# Side-chain swaps in an antibody Fv against a DUF1398 family protein

The target was a DUF1398 family protein from Bacillaceae, possibly a single domain of it.

Target sequence: MLDELSQRGINEYEIEVATGQATYKGVYKEFKTDSQVNLVVSDNFNRKKVLAAIANISLPFLAFLQEIAEAGIVSYRVLIQEKKVLYLGARGEEIEEQLKI

Starting Fv, numbered sequentially along each chain: VH: DVQLQESGPSLVKPSQTLSLTCSVTGDSITNDRWSWIRKFPGNRLEYMGFVNSSGRAKYNPSLKSRISITRDTSKNQYYLDLNSVTTEDTATYYCANKNLKYWGQGTLVTVSA VL: DIVLTQSPATLSVTPGNSVSLSCRASQSVDVLLHWYQQKSHESPRLLIKYATFRMSGIPSRFSGSGSGTDFTLSINSVETEDFGMYFCQQSYQQPRTFGGGTKLEIK

Predicted structure:
């Protein structure tokens, strides 16, 4: 997945957790997907719940979004070349995940 | 262990306000979001709405003009007010957390003259 | 609102036999479909979240399957304690909605 995006010139993408809308960004271009869902993001940031959702590799995408929405994540960015994910809460809370090769 | 318990009147007259209290023990209500659900005769369930930890609420559009969900963090309680009730509001009312994992025992409220 | 249609409305079964309960959504809810059990005079109990993920403490004879619009709750070797109402519930779109329920009763 990430290798295919990098080969197409995409540097990063960001997911809006409430809607599942993705914004893909490259050096020359960006594009957005349609909204998929209408989730309610919790106003309580919960680091343990975020880490638990990340650790559960069997979660389908929208189930993952619901789990992190309930943990207070408003968006996350995938930085493709750096192989990391930045999760953002509403009050500036951040969690970094380093992706393994 | 999170436990929830509903309390309030079991009989309300038409046109009055139905008011219920949910008492939460085992955790602070600021650690979750809290909802009200009702079950009509005939087993139909309706999600009425919820209040978040900051006190903001979201409601089922079918109830928006009549419903209020509020909380008191010092008492660890949250509340349902349903205005202008009719006999069609007769139901068992449950409190639960927002994601419906923890439920109260339910309280039957009858709306009758 | 997303309508969830459960079938059958009533399912009679002899303990030890297996059953399947259906939930059909009026539009795709992806995997955001959850199953509850409600026994007489009790509150609902969450059995399965996200279509297939069994909650801690729920017996392994319960399993869920499906995605999109068609979902199934299966109970292998029904026990007498399993009789009661079963509801599906979607979290894909506000407001959350429930199916009309399936009553599981002794044959």
């Amino acid at each position: 997945m990430l290798d295919e995006l990098s080969q197409r010139g995409i540097n990063e993408y960001e997911i809006e957790v409430a809607t599942g809308q993705a914004t893909y960004k490259g050096v020359y271009k960006e594009f957005k997907t349609d909204s998929q869902v209408n989730l309610v993001v919790s106003d309580n940031f919960n680091r343990k719940k975020v880490l638990a959702a990340i650790a559960n590799i069997s979660l389908p995408f929208l189930a993952f979004l619901q789990e992190i929405a309930e943990a207070g994540i408003v968006s996350y960015r995938v930085l493709i070349q750096e192989k990391k994910v930045l999760y953002l809460g509403a009050r500036g809370e951040e969690i970094e995940e380093q992706l393994k090769i | 262990d999170v436990q929830l318990q509903e309390s309030g009147p079991s009989l309300v007259k038409p046109s009055q306000t139905l008011s219920l209290t949910c008492s939460v023990t085992g955790d602070s209500i600021t650690n979750d979001r809290w909802s009200w659900i009702r079950k009509f005769p005939g087993n139909r369930l309706e999600y009425m709405g919820f209040v978040n930890s900051s006190g903001r609420a979201k409601y089922n559009p079918s109830l928006k003009s009549r419903i209020s969900i509020t909380r008191d963090t010092s008492k660890n309680q949250y509340y349902l007010d349903l205005n202008s009730v009719t006999t069609e509001d007769t139901a068992t009312y449950y409190c639960a957390n927002k994601n419906l994992k923890y439920w109260g025992q339910g309280t039957l409220v009858t709306v009758s003259a | 609102d997303i309508v969830l249609t459960q079938s059958p409305a009533t399912l009679s079964v002899t303990p030890g036999n297996s059953v399947s309960l259906s939930c059909r959504a009026s539009q795709s809810v992806d995997v955001l479909l959850h199953w509850y059990q409600q026994k007489s005079h009790e509150s609902p109990r969450l059995l399965i979240k996200y279509a297939t993920f069994r909650m801690s403490g729920i017996p392994s004879r319960f399993s869920g399957s499906g995605s999109g619009t068609d979902f199934t709750l299966s109970i292998n070797s029904v026990e007498t304690e399993d009789f009661g109402m079963y509801f599906c519930q979607q979290s894909y779109q506000q407001p959350r909605t429930f199916g009309g329920g399936t009553k599981l009763e002794i044959k």

Every structure and effect on binding described here was computed rather than measured, and is at best a plausible estimate.

## Round 1: VH Arg33 to lysine, VL Gln94 to arginine

Lysine in place of VH Arg33, with arginine in place of VL Gln94, was predicted to diminish binding sharply. Arg33, in CDR-H1, had hydrogen-bonded to the backbone of target Val40 and rested against Ser42 in the same loop. Gln94, in CDR-L3, had also touched Val40. The variant could not be placed reliably on the target, so its contacts were unknown and neither swap could be singled out. The starting design remained the incumbent.

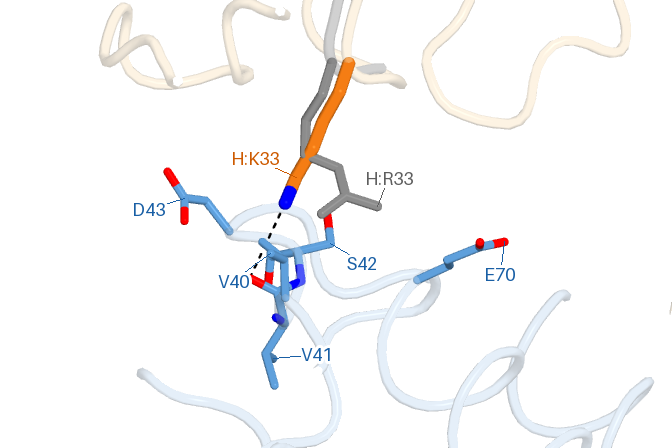
Lysine (orange) in place of VH Arg33 (gray), with target residues including Val40 and Ser42 in blue. Each close-up shows one of several predicted models, with close polar atoms joined by dashes; the discussion ignores those that don't recur across predictions.

## Round 2: VH Arg33 to leucine

Leucine in place of VH Arg33 left predicted binding about the same. It kept the contact with target Ser42 but could not hydrogen-bond to Val40, suggesting that arginine's bond and charge were both dispensable. The swap was not kept.

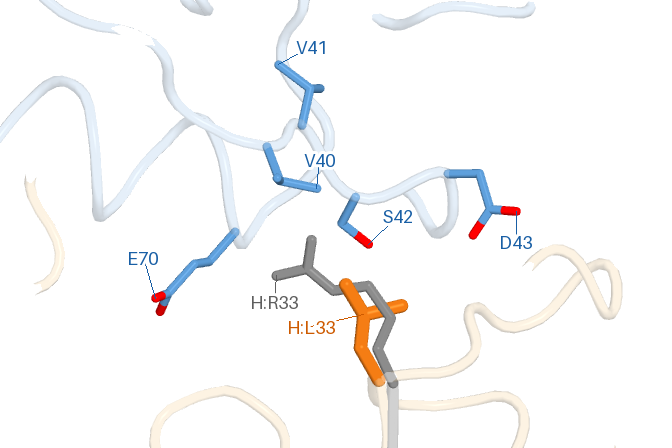
Leucine in place of VH Arg33, near target Val40, Val41 and Ser42.

## Round 3: VL Tyr50 to valine

With valine in place of VL Tyr50, the Fv was expected to be a much weaker binder. This CDR-L2 tyrosine had lain against target Leu59 and the helical residues Ala63, Gln66 and Glu67, hydrogen-bonding to the last. Valine has neither the broad ring nor the hydroxyl, which probably explains why no dependable binding arrangement emerged. Tyr50 stayed.

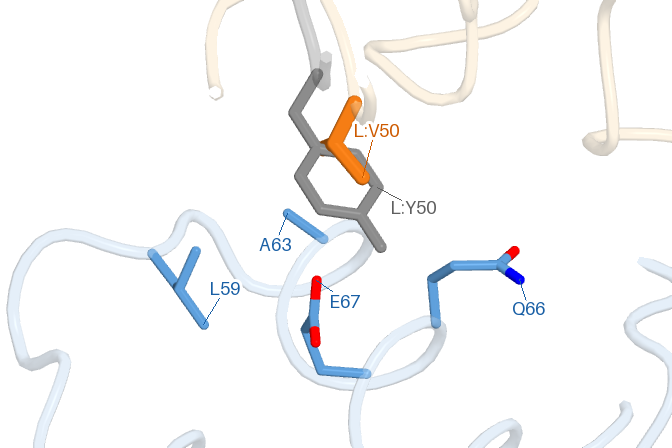
Valine in place of VL Tyr50, with target Leu59, Ala63, Gln66 and Glu67.

## Round 4: VH Lys98 to arginine, VL Tyr50 to phenylalanine

The calculation strongly disfavored arginine in place of VH Lys98 combined with phenylalanine in place of VL Tyr50. Lys98, in CDR-H3, had made no consistent target contact. Phenylalanine preserves the ring of Tyr50 but lacks the hydroxyl that bonded to target Glu67. That loss was a plausible cause, though the variant's placement was uncertain and the arginine may have contributed. Both swaps were dropped.

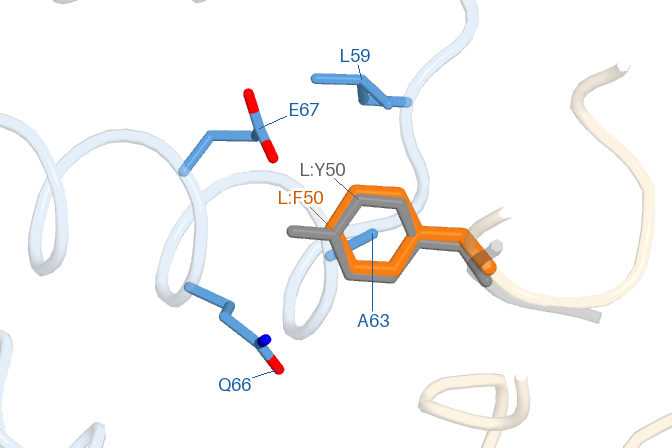
Phenylalanine in place of VL Tyr50, beside target Ala63, Gln66 and Glu67.

## Round 5: VL Tyr50 to arginine, VL Ser91 to glutamine

Arginine in place of VL Tyr50 and glutamine in place of VL Ser91 made the modelled interface deteriorate badly. Both original residues had engaged target Gln66, Tyr50 through packing and Ser91, in CDR-L3, through a hydrogen bond. Arginine might seem a natural partner for target Glu67, but no convincing complex emerged. Long, flexible side chains may have fitted poorly against this helix. The incumbent stood.

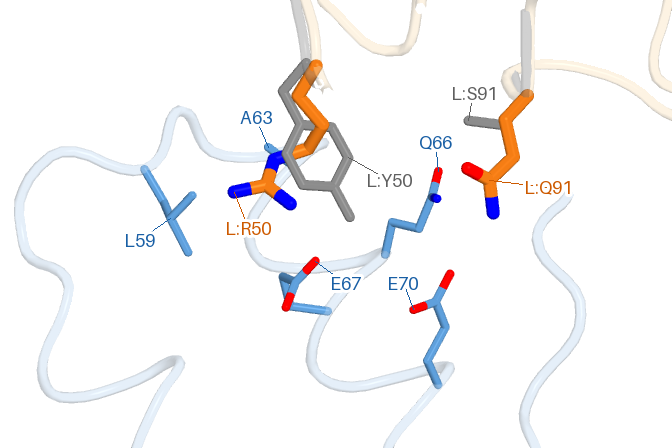
Arginine in place of VL Tyr50 and glutamine in place of VL Ser91, overlaid on the incumbent's pose near target Gln66 and Glu67.

## Round 6: VH Phe50 to tyrosine, VH Ser53 to glycine, VL Ser91 to methionine

A variant with tyrosine in place of VH Phe50, glycine in place of VH Ser53 and methionine in place of VL Ser91 was predicted to bind far more weakly. In CDR-H2, Phe50 had only grazed target Val40, while Ser53 had hydrogen-bonded to target Asp43 and Asn44. Glycine lacks the hydroxyl for those bonds, as methionine does for Ser91's bond to target Gln66. These losses may have mattered, but the new contacts could not be established. Nothing was carried forward.

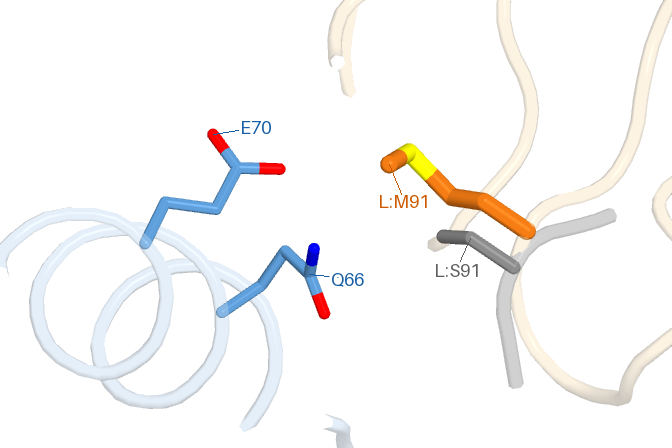
Methionine in place of VL Ser91, with target Gln66 and Glu70.

## Round 7: VL Asp30 to glutamate, Lys49 to asparagine, Tyr50 to alanine

Glutamate in place of VL Asp30, asparagine in place of VL Lys49 and alanine in place of VL Tyr50 were together predicted to diminish binding greatly. Asp30, in CDR-L1, had leaned on target Leu62, and the framework lysine had formed a salt bridge with target Glu67. The variant had no trustworthy placement, but removing both the charge and the hydroxyl that served Glu67 was a likely liability. The incumbent was retained.

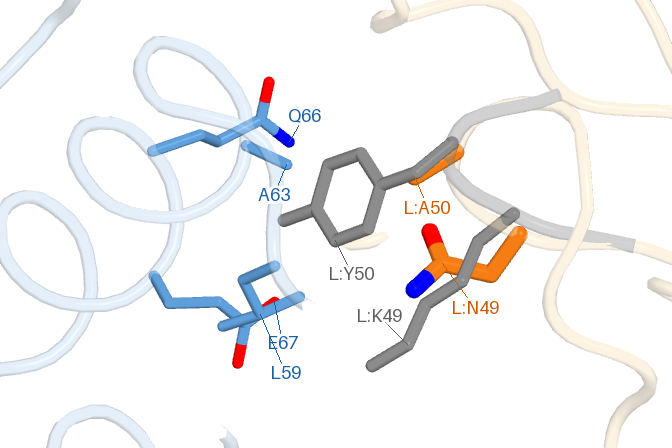
Alanine in place of VL Tyr50 and asparagine in place of VL Lys49, overlaid on the incumbent's pose near target Gln66 and Glu67.

## Round 8: VH Arg33 to tyrosine, VL Asp30 to serine, VL Phe53 to lysine

Tyrosine in place of VH Arg33, serine in place of VL Asp30 and lysine in place of VL Phe53 were predicted to boost binding, and this variant became the incumbent. Tyr33 lay against target Val40, exchanging arginine's backbone hydrogen bond for ring packing that suits a nonpolar side chain. Ser30 only brushed target Leu62. In CDR-L2, Phe53 had covered target Ser58, Leu59 and Pro60, whereas Lys53 hydrogen-bonded to Ser58.

Elsewhere, VL Lys49 gained a salt bridge to target Glu70. VH Lys98 also reached Glu70, though it sat near the like charge of the target's own Lys49. No single swap could take the credit.

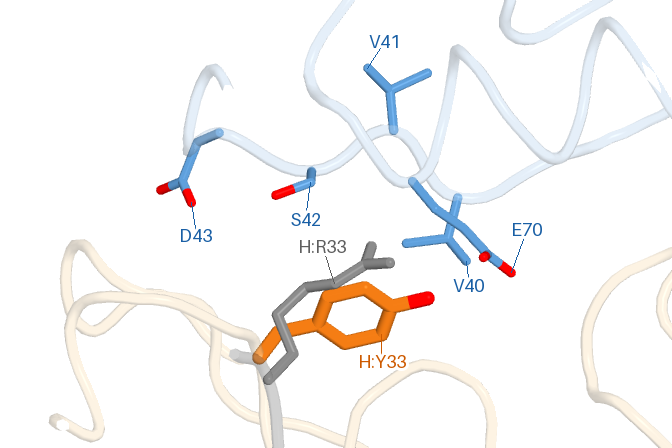
Tyrosine in place of VH Arg33, alongside target Val40 through Asp43.

## Round 9: VH Tyr33 to phenylalanine, VL Ser30 to tyrosine

Phenylalanine in place of VH Tyr33, with tyrosine in place of VL Ser30, was heavily disfavored by the calculation. One swap removed the hydroxyl from the ring against target Val40, and the other added bulk where serine had skimmed target Leu62. Either could have hurt, and the modelled complex was too uncertain to say which. Neither was kept.

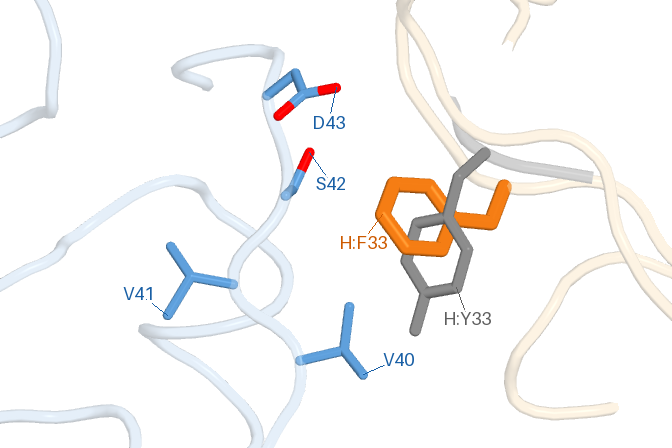
Phenylalanine in place of VH Tyr33, with target Val40 through Asp43.

## Round 10: VL Gln94 to asparagine

Asparagine in place of VL Gln94 was expected to give a far weaker binder. In the incumbent, Gln94 hydrogen-bonded to target Asn38 as well as touching Val40. Asparagine offers the same amide on a chain one carbon shorter, so it may have lacked the reach, although no reliable structure showed this. Glutamine stayed.

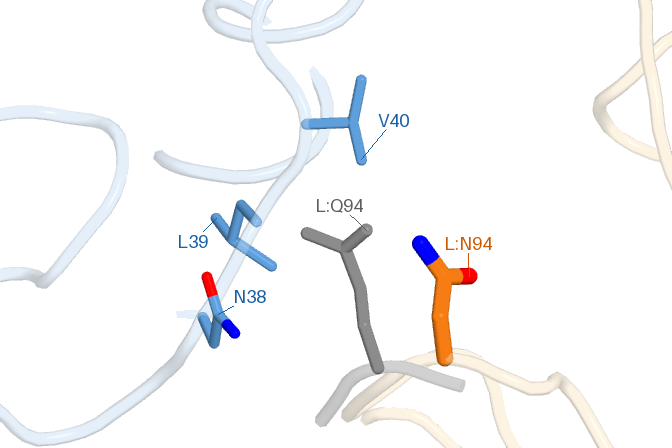
Asparagine in place of VL Gln94, near target Asn38, Leu39 and Val40.

## Round 11: VH Asn52 to histidine, VL Gln94 to glutamate

With histidine in place of VH Asn52 and glutamate in place of VL Gln94, the modelled interface deteriorated severely. Asn52, in CDR-H2, had nestled against target Asp43 and hydrogen-bonded to it, an arrangement a bulkier ring might upset. Glutamate matches glutamine's length but is charged and cannot donate a hydrogen bond to target Asn38. Both explanations remained conjecture without a settled pose, and the incumbent held.

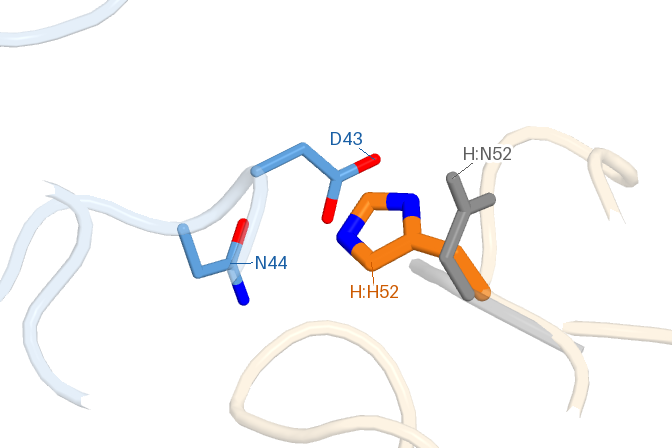
Histidine in place of VH Asn52, overlaid on the incumbent's pose beside target Asp43 and Asn44.

## Round 12: VL Ser30 to aspartate

With aspartate in place of VL Ser30, the Fv was predicted to bind more tightly. Restoring the starting residue turned a glancing touch on target Leu62 back into packing. Leucine is uncharged, so the benefit may have come from aspartate's size and shape. This design became the incumbent, and it suggested that round 8 had advanced despite its serine.

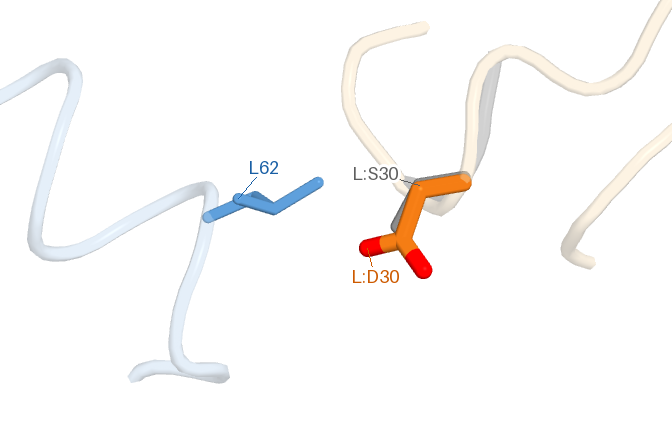
Aspartate in place of VL Ser30, next to target Leu62.

## Round 13: VH Lys98 to phenylalanine, VL Tyr92 to valine

Phenylalanine in place of VH Lys98 and valine in place of VL Tyr92 improved the modelled interface, and both were carried forward. Lys98 had touched target Glu70 while lying near target Lys49. Phe98 removed that possible repulsion and made a hydrophobic contact with target Val40.

In CDR-L3, Val92 kept tyrosine's contact with target Val37 and its backbone-to-backbone hydrogen bond with Asn38, but gave up Gln36 and Leu62. VL Gln94 gained a bond to the Asn38 backbone, while VH Asn52, Ser53 and Ser54 lost some of their contacts with target Asp43. The gains apparently outweighed the losses, though neither swap was tested alone.

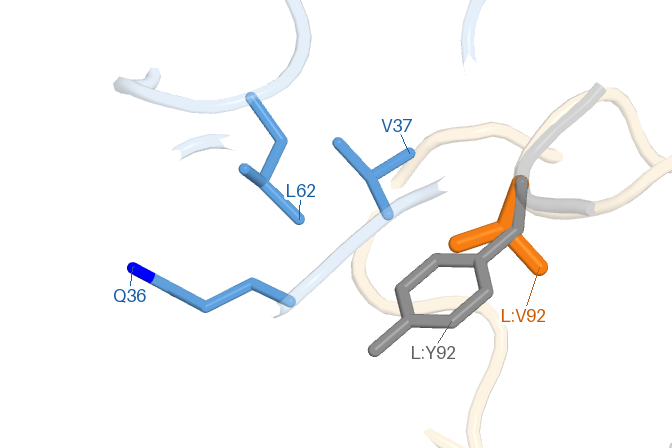
Valine in place of VL Tyr92, with target Gln36, Val37 and Leu62.

## Round 14: VL Gln94 to arginine

Arginine in place of VL Gln94 was predicted to diminish binding steeply. Glutamine's bond to the backbone of target Asn38 gave way to a bond with its side chain and packing against target Val40. VH Tyr33 and Ser53 also gained contacts with target Asp43. These changes did not readily explain so large a drop, though the backbone bond may have been especially valuable. The incumbent was unchanged.

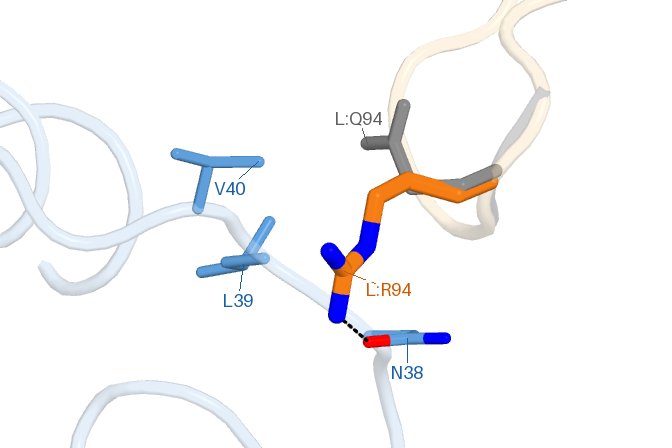
Arginine in place of VL Gln94, beside target Asn38, Leu39 and Val40.

## Round 15: VH Tyr33 to lysine, VL Lys53 to tyrosine, VL Gln94 to arginine

Lysine in place of VH Tyr33, tyrosine in place of VL Lys53 and arginine in place of VL Gln94 were expected to make a much weaker binder. By now Tyr33 lay against target Val40 and Ser42 and hydrogen-bonded to the backbone of Val41 and Asp43, a dual role lysine would struggle to fill. The bonds from Lys53 to target Ser58 and from Gln94 to target Asn38 were also at stake. The variant's contacts were unresolved, but round 14 suggested that the arginine alone could account for the drop. All three swaps were discarded.

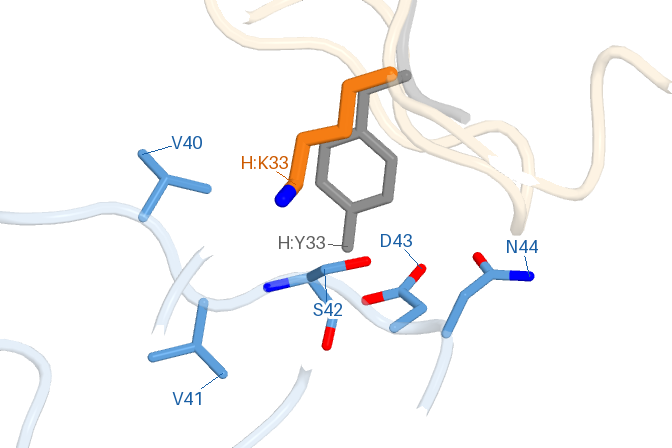
Lysine in place of VH Tyr33, alongside target Val40 through Asn44.

## The final design

The best design came from round 13 and was predicted to bind far more tightly than the start. It carried tyrosine in place of VH Arg33, phenylalanine in place of VH Lys98, lysine in place of VL Phe53 and valine in place of VL Tyr92.

Final Fv: VH: DVQLQESGPSLVKPSQTLSLTCSVTGDSITNDYWSWIRKFPGNRLEYMGFVNSSGRAKYNPSLKSRISITRDTSKNQYYLDLNSVTTEDTATYYCANFNLKYWGQGTLVTVSA VL: DIVLTQSPATLSVTPGNSVSLSCRASQSVDVLLHWYQQKSHESPRLLIKYATKRMSGIPSRFSGSGSGTDFTLSINSVETEDFGMYFCQQSVQQPRTFGGGTKLEIK

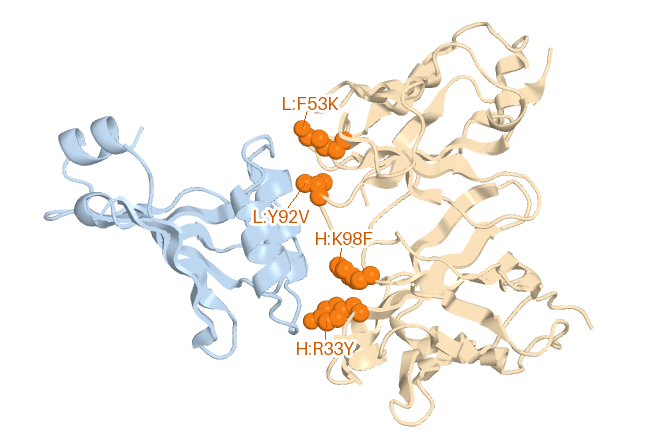
The whole final complex, with the target in pale blue, the binder in pale orange and the side chains that differ from the start as orange spheres.

## What this target wants from a binder

Along the target loop from Val37 to Asn44, the predictions favored aromatic packing around Val40, flanked by hydrogen bonds. VH Tyr33, Phe50 and Phe98 supplied the rings, with Tyr33 also bonding to the loop's backbone. Small polar residues at VH 52 and 53 met target Asp43 and Asn44, while VL Val92 and Gln94 held target Val37 and Asn38.

Against the target helix from Leu62 to Glu70, they favored tyrosine at VL 50, aspartate at VL 30 and a small hydroxyl side chain at VL 91. Lysine at VL 49 paired with target Glu67 and Glu70, and lysine at VL 53 reached nearby target Ser58.

The clearest things to avoid, each disfavored on its own, were valine at VL 50, asparagine or arginine at VL 94, and serine at VL 30. The other preferences, including all four retained swaps, rested on combined changes or modelled contacts and were less certain.